# A helical minibinder for a ComF family protein

The target is a ComF family protein from the bacterium Oceanobacillus. Its binding site spans a partly hydrophobic helical patch, a threonine-rich segment and a cluster of basic side chains. No binding is measured here: the structures are computed, and every outcome is inferred from them.

Target sequence: MNACLYCYKQLEKTLTWSNWLTVEKIPVLCSFCAGKLEIISGERCERCSREWSGKICLDCQQWRELGDNIEKNYSIFRYNDSIREMISQWKFRGDYILREIFRKDLKNAFETQFAEKHSAIAIVPIPLSEKRMQERGFNQSLALAEMLDTPVKQALARRSGEKQAINDRKTRLKRDNPFYITEPLHQTALIVDDIYTTGTTVRQAAQQLKLHGCPAVYALTVARS

Starting binder, 63 residues: QKERKKIIILQMLPSLRAQKARNKARKAKKKKNGDDDDDDDDEDEDEEIDELIRYLEQMLAQL

The predicted pose of the binder on its target:
Amino acid sequence: MNACLYCYKQLEKTLTWSNWLTVEKIPVLCSFCAGKLEIISGERCERCSREWSGKICLDCQQWRELGDNIEKNYSIFRYNDSIREMISQWKFRGDYILREIFRKDLKNAFETQFAEKHSAIAIVPIPLSEKRMQERGFNQSLALAEMLDTPVKQALARRSGEKQAINDRKTRLKRDNPFYITEPLHQTALIVDDIYTTGTTVRQAAQQLKLHGCPAVYALTVARS
Amino acid sequence: QKERKKIIILQMLPSLRAQKARNKARKAKKKKNGDDDDDDDDEDEDEEIDELIRYLEQMLAQL
Repeated sequence: MNACLYCYKQLEKTLTWSNWLTVEKIPVLCSFCAGKLEIISGERCERCSREWSGKICLDCQQWRELGDNIEKNYSIFRYNDSIREMISQWKFRGDYILREIFRKDLKNAFETQFAEKHSAIAIVPIPLSEKRMQERGFNQSLALAEMLDTPVKQALARRSGEKQAINDRKTRLKRDNPFYITEPLHQTALIVDDIYTTGTTVRQAAQQLKLHGCPAVYALTVARS
Repeated sequence: QKERKKIIILQMLPSLRAQKARNKARKAKKKKNGDDDDDDDDEDEDEEIDELIRYLEQMLAQL
């Protein structure tokens, strides 16, 4: 017996003549919970996936003027109250199985938007700080990245909120950008994260990757806020 | 070129600071109503807004 991963209602899959030869894998959500996930399917900003009627939204025009560190962010879902709650439950309860809600859509987005277009793209999850890792017990962006069937490069780490910056070059980088490189990466990178809000996180991570040899950086996120 | 960046930053900062103030007011309202849901997504949003403000302030200072 299978239960919806979110509401625990029993899932039923009834074989009929209409679905006999096309039986899909057993769903992870009931139809009610699945209906709460709103895929961004209309016009979107080419750069950040904001729902937008032109090619490039105002925020991304501003990023371009300031010097943008990413080529594109692709987000799958609209950030609504339901997906916010689903992600929150995943993060705080540590229900690792809840990542399965996103597996199919995440793999499809990776293949159609990135893998077919880039022969050697490296997958780089956004790291948690050590403090946040201890509080949460797992890195949700790593868990998402591991579902993409491509080796993951944990090329970045994140500083915990250190406030005692000193005046050496390494200390200045801590104050300006919370990310640092753990290994150089000389191939196109795909940053993976759960939520795109202002885009600052992915751009700070991309800045460090590009400073250390990465020629281009893209992002794949579950939801666009 | 540098002047254009200054203009853009000076246009962005008031909106971001206003958003930060609205989030602070919303959090105070949640706390007053006894809502103990300290949502990690709320903290992440606040951190991203603060980081963007800091990033823009640093860029402005270097121009």

The binder's first helix lies against target Q62, E65 and L66. Its second helix runs from target K91 and R132, past T198 and T201, to W63. Each mutant is built from and compared with the current lead, initially this starting design. All substitutions are in the binder.

## The helical patch and its neighbours

The first mutant combines R4→K, K5→Q, M12→F and L56→E. Binder R4 forms a salt bridge with target E65, while K5 rests on target L66, M12 meets target Q62, and L56 grazes target L66. The sequence containing these substitutions is predicted to bind more loosely and is dropped. It cannot be placed reliably on the target, so its contacts offer no explanation.

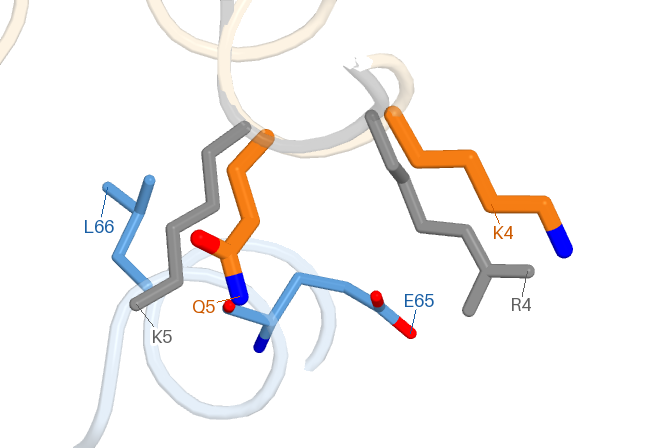
K5→Q and R4→K, overlaid on the earlier pose near target E65 and L66, with old side chains gray, new ones orange and target residues blue. Here and below, any dashes link polar atoms that lie close in one sampled model; the description keeps to bonds found in a majority of the models.

L52→Y alters a leucine lying against target W63, T198 and T200. The change seems to hurt predicted binding, and leucine stays. No dependable pose emerges, but the aromatic ring may be too large for this space.

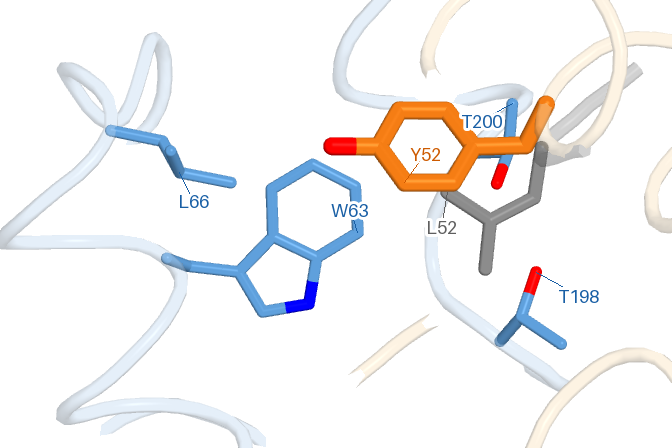
L52→Y beside target W63, T198 and T200.

Next come I8→L, at a residue touching target Q62, E65 and L66, and D44→E, at one forming salt bridges with target K91 and R132. The pair seems not to matter for modelled binding and is not adopted. The pose is uncertain, although both substitutions preserve side-chain character, which may explain the tolerance.

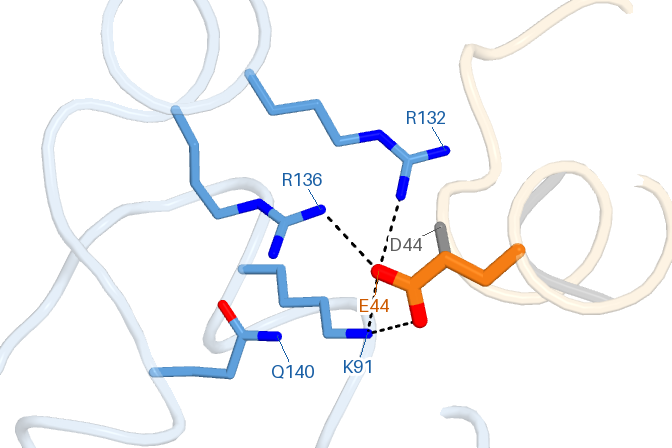
D44→E near target K91, R132 and R136.

## The basic cluster and the threonine-rich segment

Another mutant carries K5→N, D40→W and Q58→Y. In the current lead, K5 touches target L66, D40 pairs with target R132, and Q58 hydrogen-bonds to target D176. This sequence is predicted to bind about as tightly as before, so the lead stands. N5 still meets target L66, W40 lies on target F92 and E135, and Y58 contacts target L173, K174 and D176. The new packing may roughly repay the lost polar interactions.

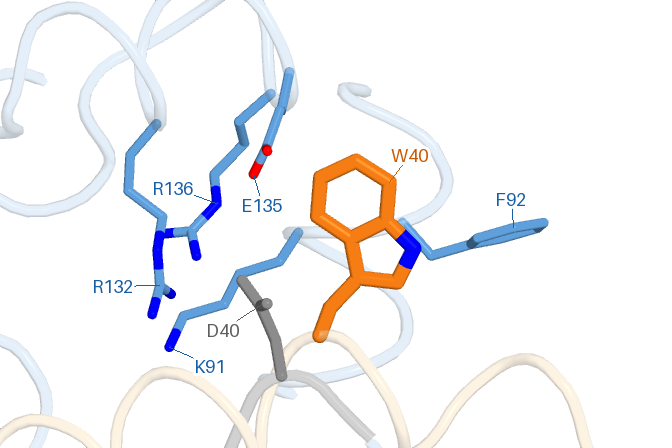
D40→W among target F92, R132 and E135.

E51→Y replaces a glutamate that forms a salt bridge with target R158. The change seems to help predicted binding, and this mutant becomes the current lead. Y51 settles against target D176, T200 and Q204, and binder E48 gains contact with target T200. The broad ring probably contributes more by covering surface than the glutamate does by pairing charges. The gain comes even though binder D44 and E47 lose salt bridges to target K91 and R132, respectively.

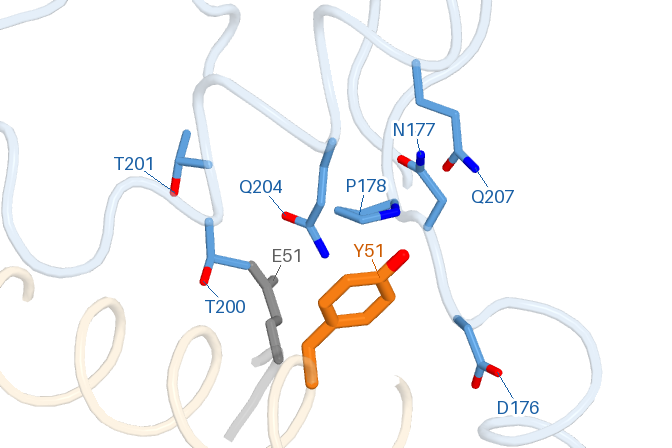
E51→Y near target D176, T200 and Q204.

With Y51 in place, K5→R, I8→L and D40→I are tried together. Binder K5 and I8 sit on the helical patch, while D40 now pairs with target R132 and R136. The combination appears to hurt modelled binding severely and is discarded. There is no reliable pose to inspect. Placing a hydrophobic group beside the arginines may contribute, but the three effects cannot be separated.

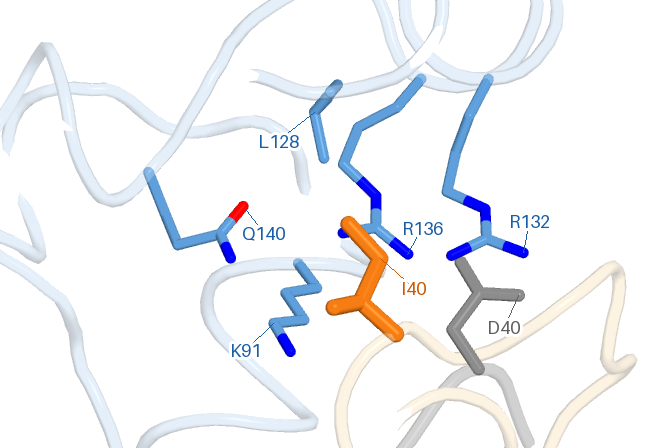
D40→I near target K91, R132 and R136.

D40→L and E43→I replace two acids that both pair with target R132, the first also reaching target R136. The sequence containing them is predicted to bind more loosely and is set aside. L40 finds target F92, but I43 only brushes target R132. The added nonpolar contact apparently fails to compensate for the missing salt bridges.

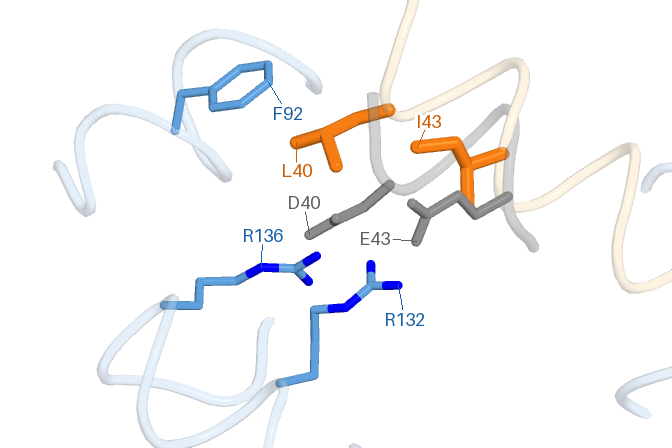
D40→L and E43→I with target F92, R132 and R136.

A broader mutant combines M12→N, E43→V, E48→R and Y51→L. Binder M12 touches target Q62 and L66, and E43 pairs with target R132. Binder E48 hydrogen-bonds to target T197, T198 and T201, with Y51 covering the adjacent surface. These changes seem to hurt predicted binding greatly, and none is kept. No trustworthy pose results. E48→R is a plausible culprit, because arginine cannot accept hydrogen bonds as a carboxylate does, but it is not tested alone.

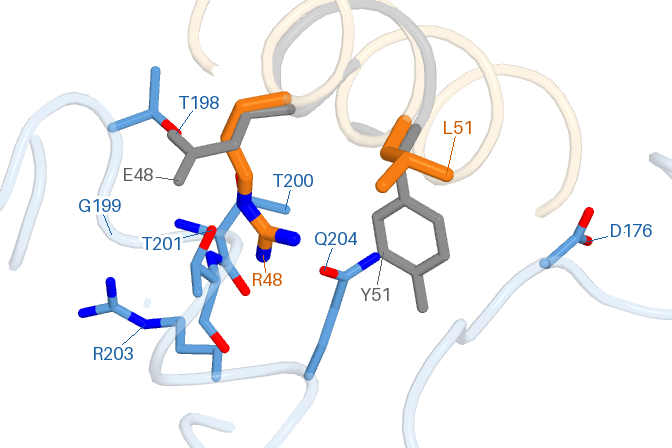
E48→R and Y51→L, overlaid on the earlier pose near target T198, T200, T201 and Q204.

## Where both helices meet the target

L52→H revisits the leucine, which in the current lead rests on target W63. The substitution appears very damaging to modelled binding and is rejected. The pose is unresolved, but with tyrosine also unfavourable, a reasonable inference is that this position accommodates rigid rings with polar groups poorly.

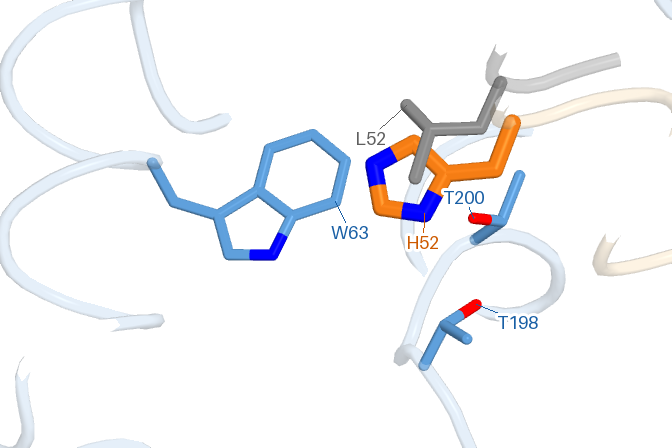
L52→H beside target W63, T198 and T200.

R4→N, K5→N and M12→G shorten first-helix side chains that together contact target Q62, E65 and L66. This sequence is predicted to bind far more loosely, leaving the lead unchanged. Its placement is uncertain. Losing the salt bridge to target E65 and the packing of long side chains could both matter, and glycine may also destabilize the helix.

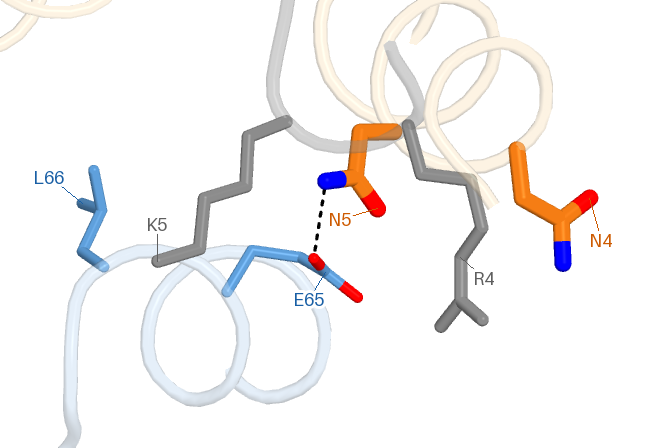
K5→N and R4→N near target E65 and L66.

The next pair is I8→V and S15→R. Binder I8 lies on target Q62, E65 and L66, whereas S15 has no consistent partner. The changes seem to help predicted binding, and both enter the lead. V8 retains the isoleucine's contacts, while R15 forms a salt bridge with target D59 and a hydrogen bond with target Q62. The arginine's reach probably extends the interface, although the valine may also contribute.

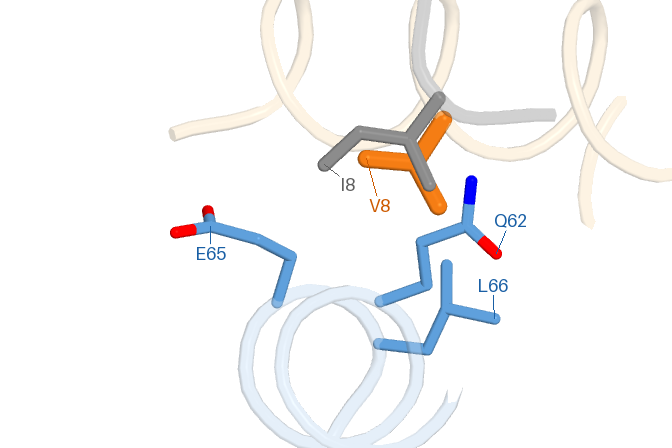
I8→V against target Q62, E65 and L66.

R26→E, D40→N, E45→M and L52→A follow as a group. Binder R26 and E45 lack steady contacts, D40 engages target R132 and R136, and L52 touches target W63. The set appears to improve modelled binding and becomes the current lead.

The binder shifts its pose. M45 lies against target Y79 and I195, A52 fits against target T198 and T200, and M12 now reaches target W63. N40 grazes target F92, E26 remains unengaged, and binder D41 loses its salt bridge to target K91. Methionine may supply useful hydrophobic contact while alanine permits a closer fit, consistent with the poor results for rings at position 52. No single substitution can be credited.

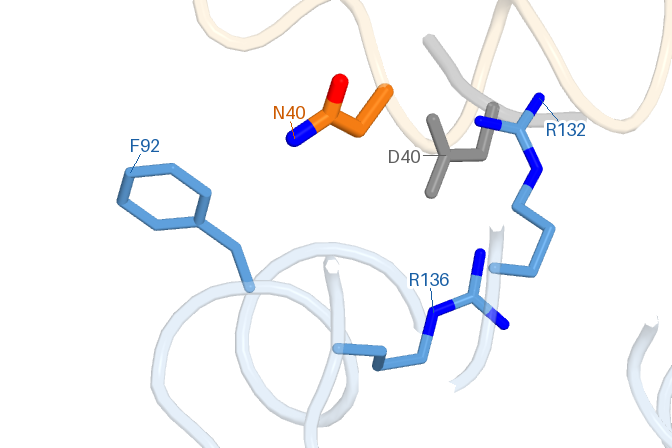
D40→N near target F92, R132 and R136.

L16→H changes a first-helix residue that only skims target T198. The sequence containing it is predicted to bind more loosely, so leucine remains. H16 makes fuller contact with target T198, but binder R15 loses its packing against target L58. The new contact may come at the expense of the neighbouring helical turn.

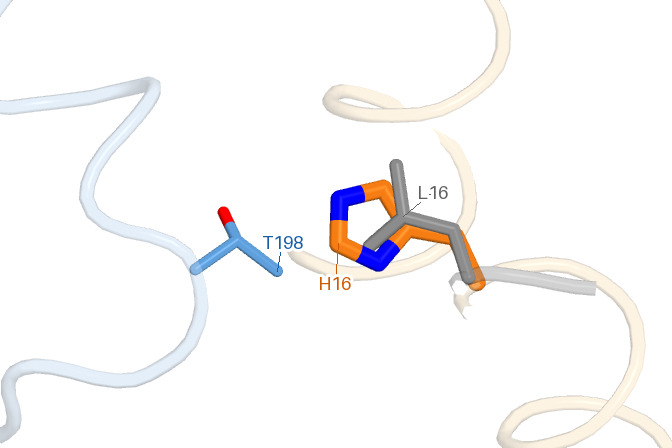
L16→H beside target T198.

## The surface around target Y79 and R84

D37→P, D41→L and D44→E alter the binder's loop and the start of its second helix. D37 has no stable partner, D41 hydrogen-bonds to target S88, and D44 pairs with target K91, R132 and R136. The changes seem to help predicted binding, and all are carried forward.

L41 nestles among target Y79, R84, I87, S88, F92 and I195, a largely nonpolar pocket that probably suits leucine better than aspartate. E44 keeps the salt bridges and adds packing against target F92 and R132, while P37 makes no steady contact. Since D44→E earlier belongs to a neutral pair, L41 is the likeliest contributor, though its effect is not isolated.

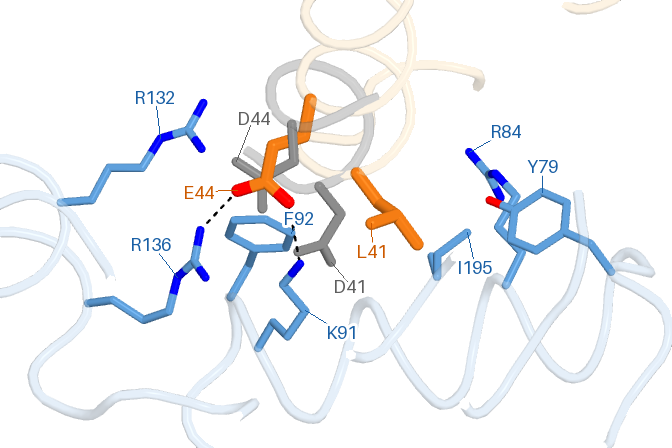
D41→L and D44→E among target Y79, K91, F92, R132 and I195.

D42→V replaces an aspartate paired with target R84. It seems to make little difference to modelled binding and is not retained. V42 lightly touches target Y79 and R84, and binder E44 loses its packing on target R132. The salt bridge at position 42 therefore appears dispensable.

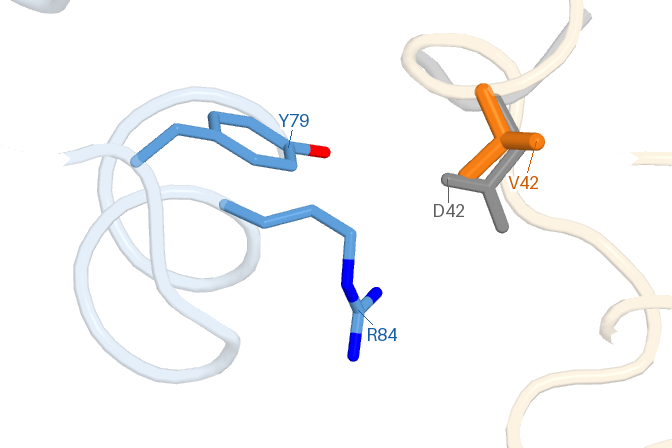
D42→V near target Y79 and R84.

## The interface as a whole

The best design overall carries I8→V, S15→R, R26→E, D37→P, D40→N, D41→L, D44→E, E45→M, E51→Y and L52→A. It is predicted to bind far better than the starting design, and its interface is modelled with confidence.

Final binder: QKERKKIVILQMLPRLRAQKARNKAEKAKKKKNGDDPDDNLDEEMDEEIDYAIRYLEQMLAQL

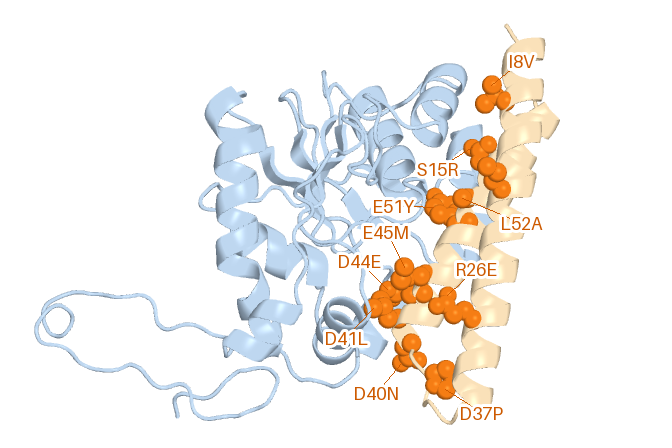
The final complex, with the target pale blue, the binder pale orange and side chains that differ from the start as orange spheres.

On the binder's first helix, the predictions favour aliphatic side chains at positions 8, 9 and 12 over target L66 and its neighbours, flanked by arginines at 4 and 15 that pair with target E65 and D59.

On the second helix, they favour hydrophobic residues at 41 and 45 against target Y79 and I195, an acid at 44 facing the basic cluster, and glutamate at 48 among the target's threonines. Tyrosine at 51, the only improvement isolated by a single substitution, covers target T200 and Q204, and a small alanine fits beside it at 52.

The predictions argue against tyrosine or histidine at 52, histidine at 16, shortening positions 4, 5 and 12 together, and making both 40 and 43 hydrophobic. Overall, they favour adding packing on the target's uncharged surfaces while keeping acidic partners for its basic cluster.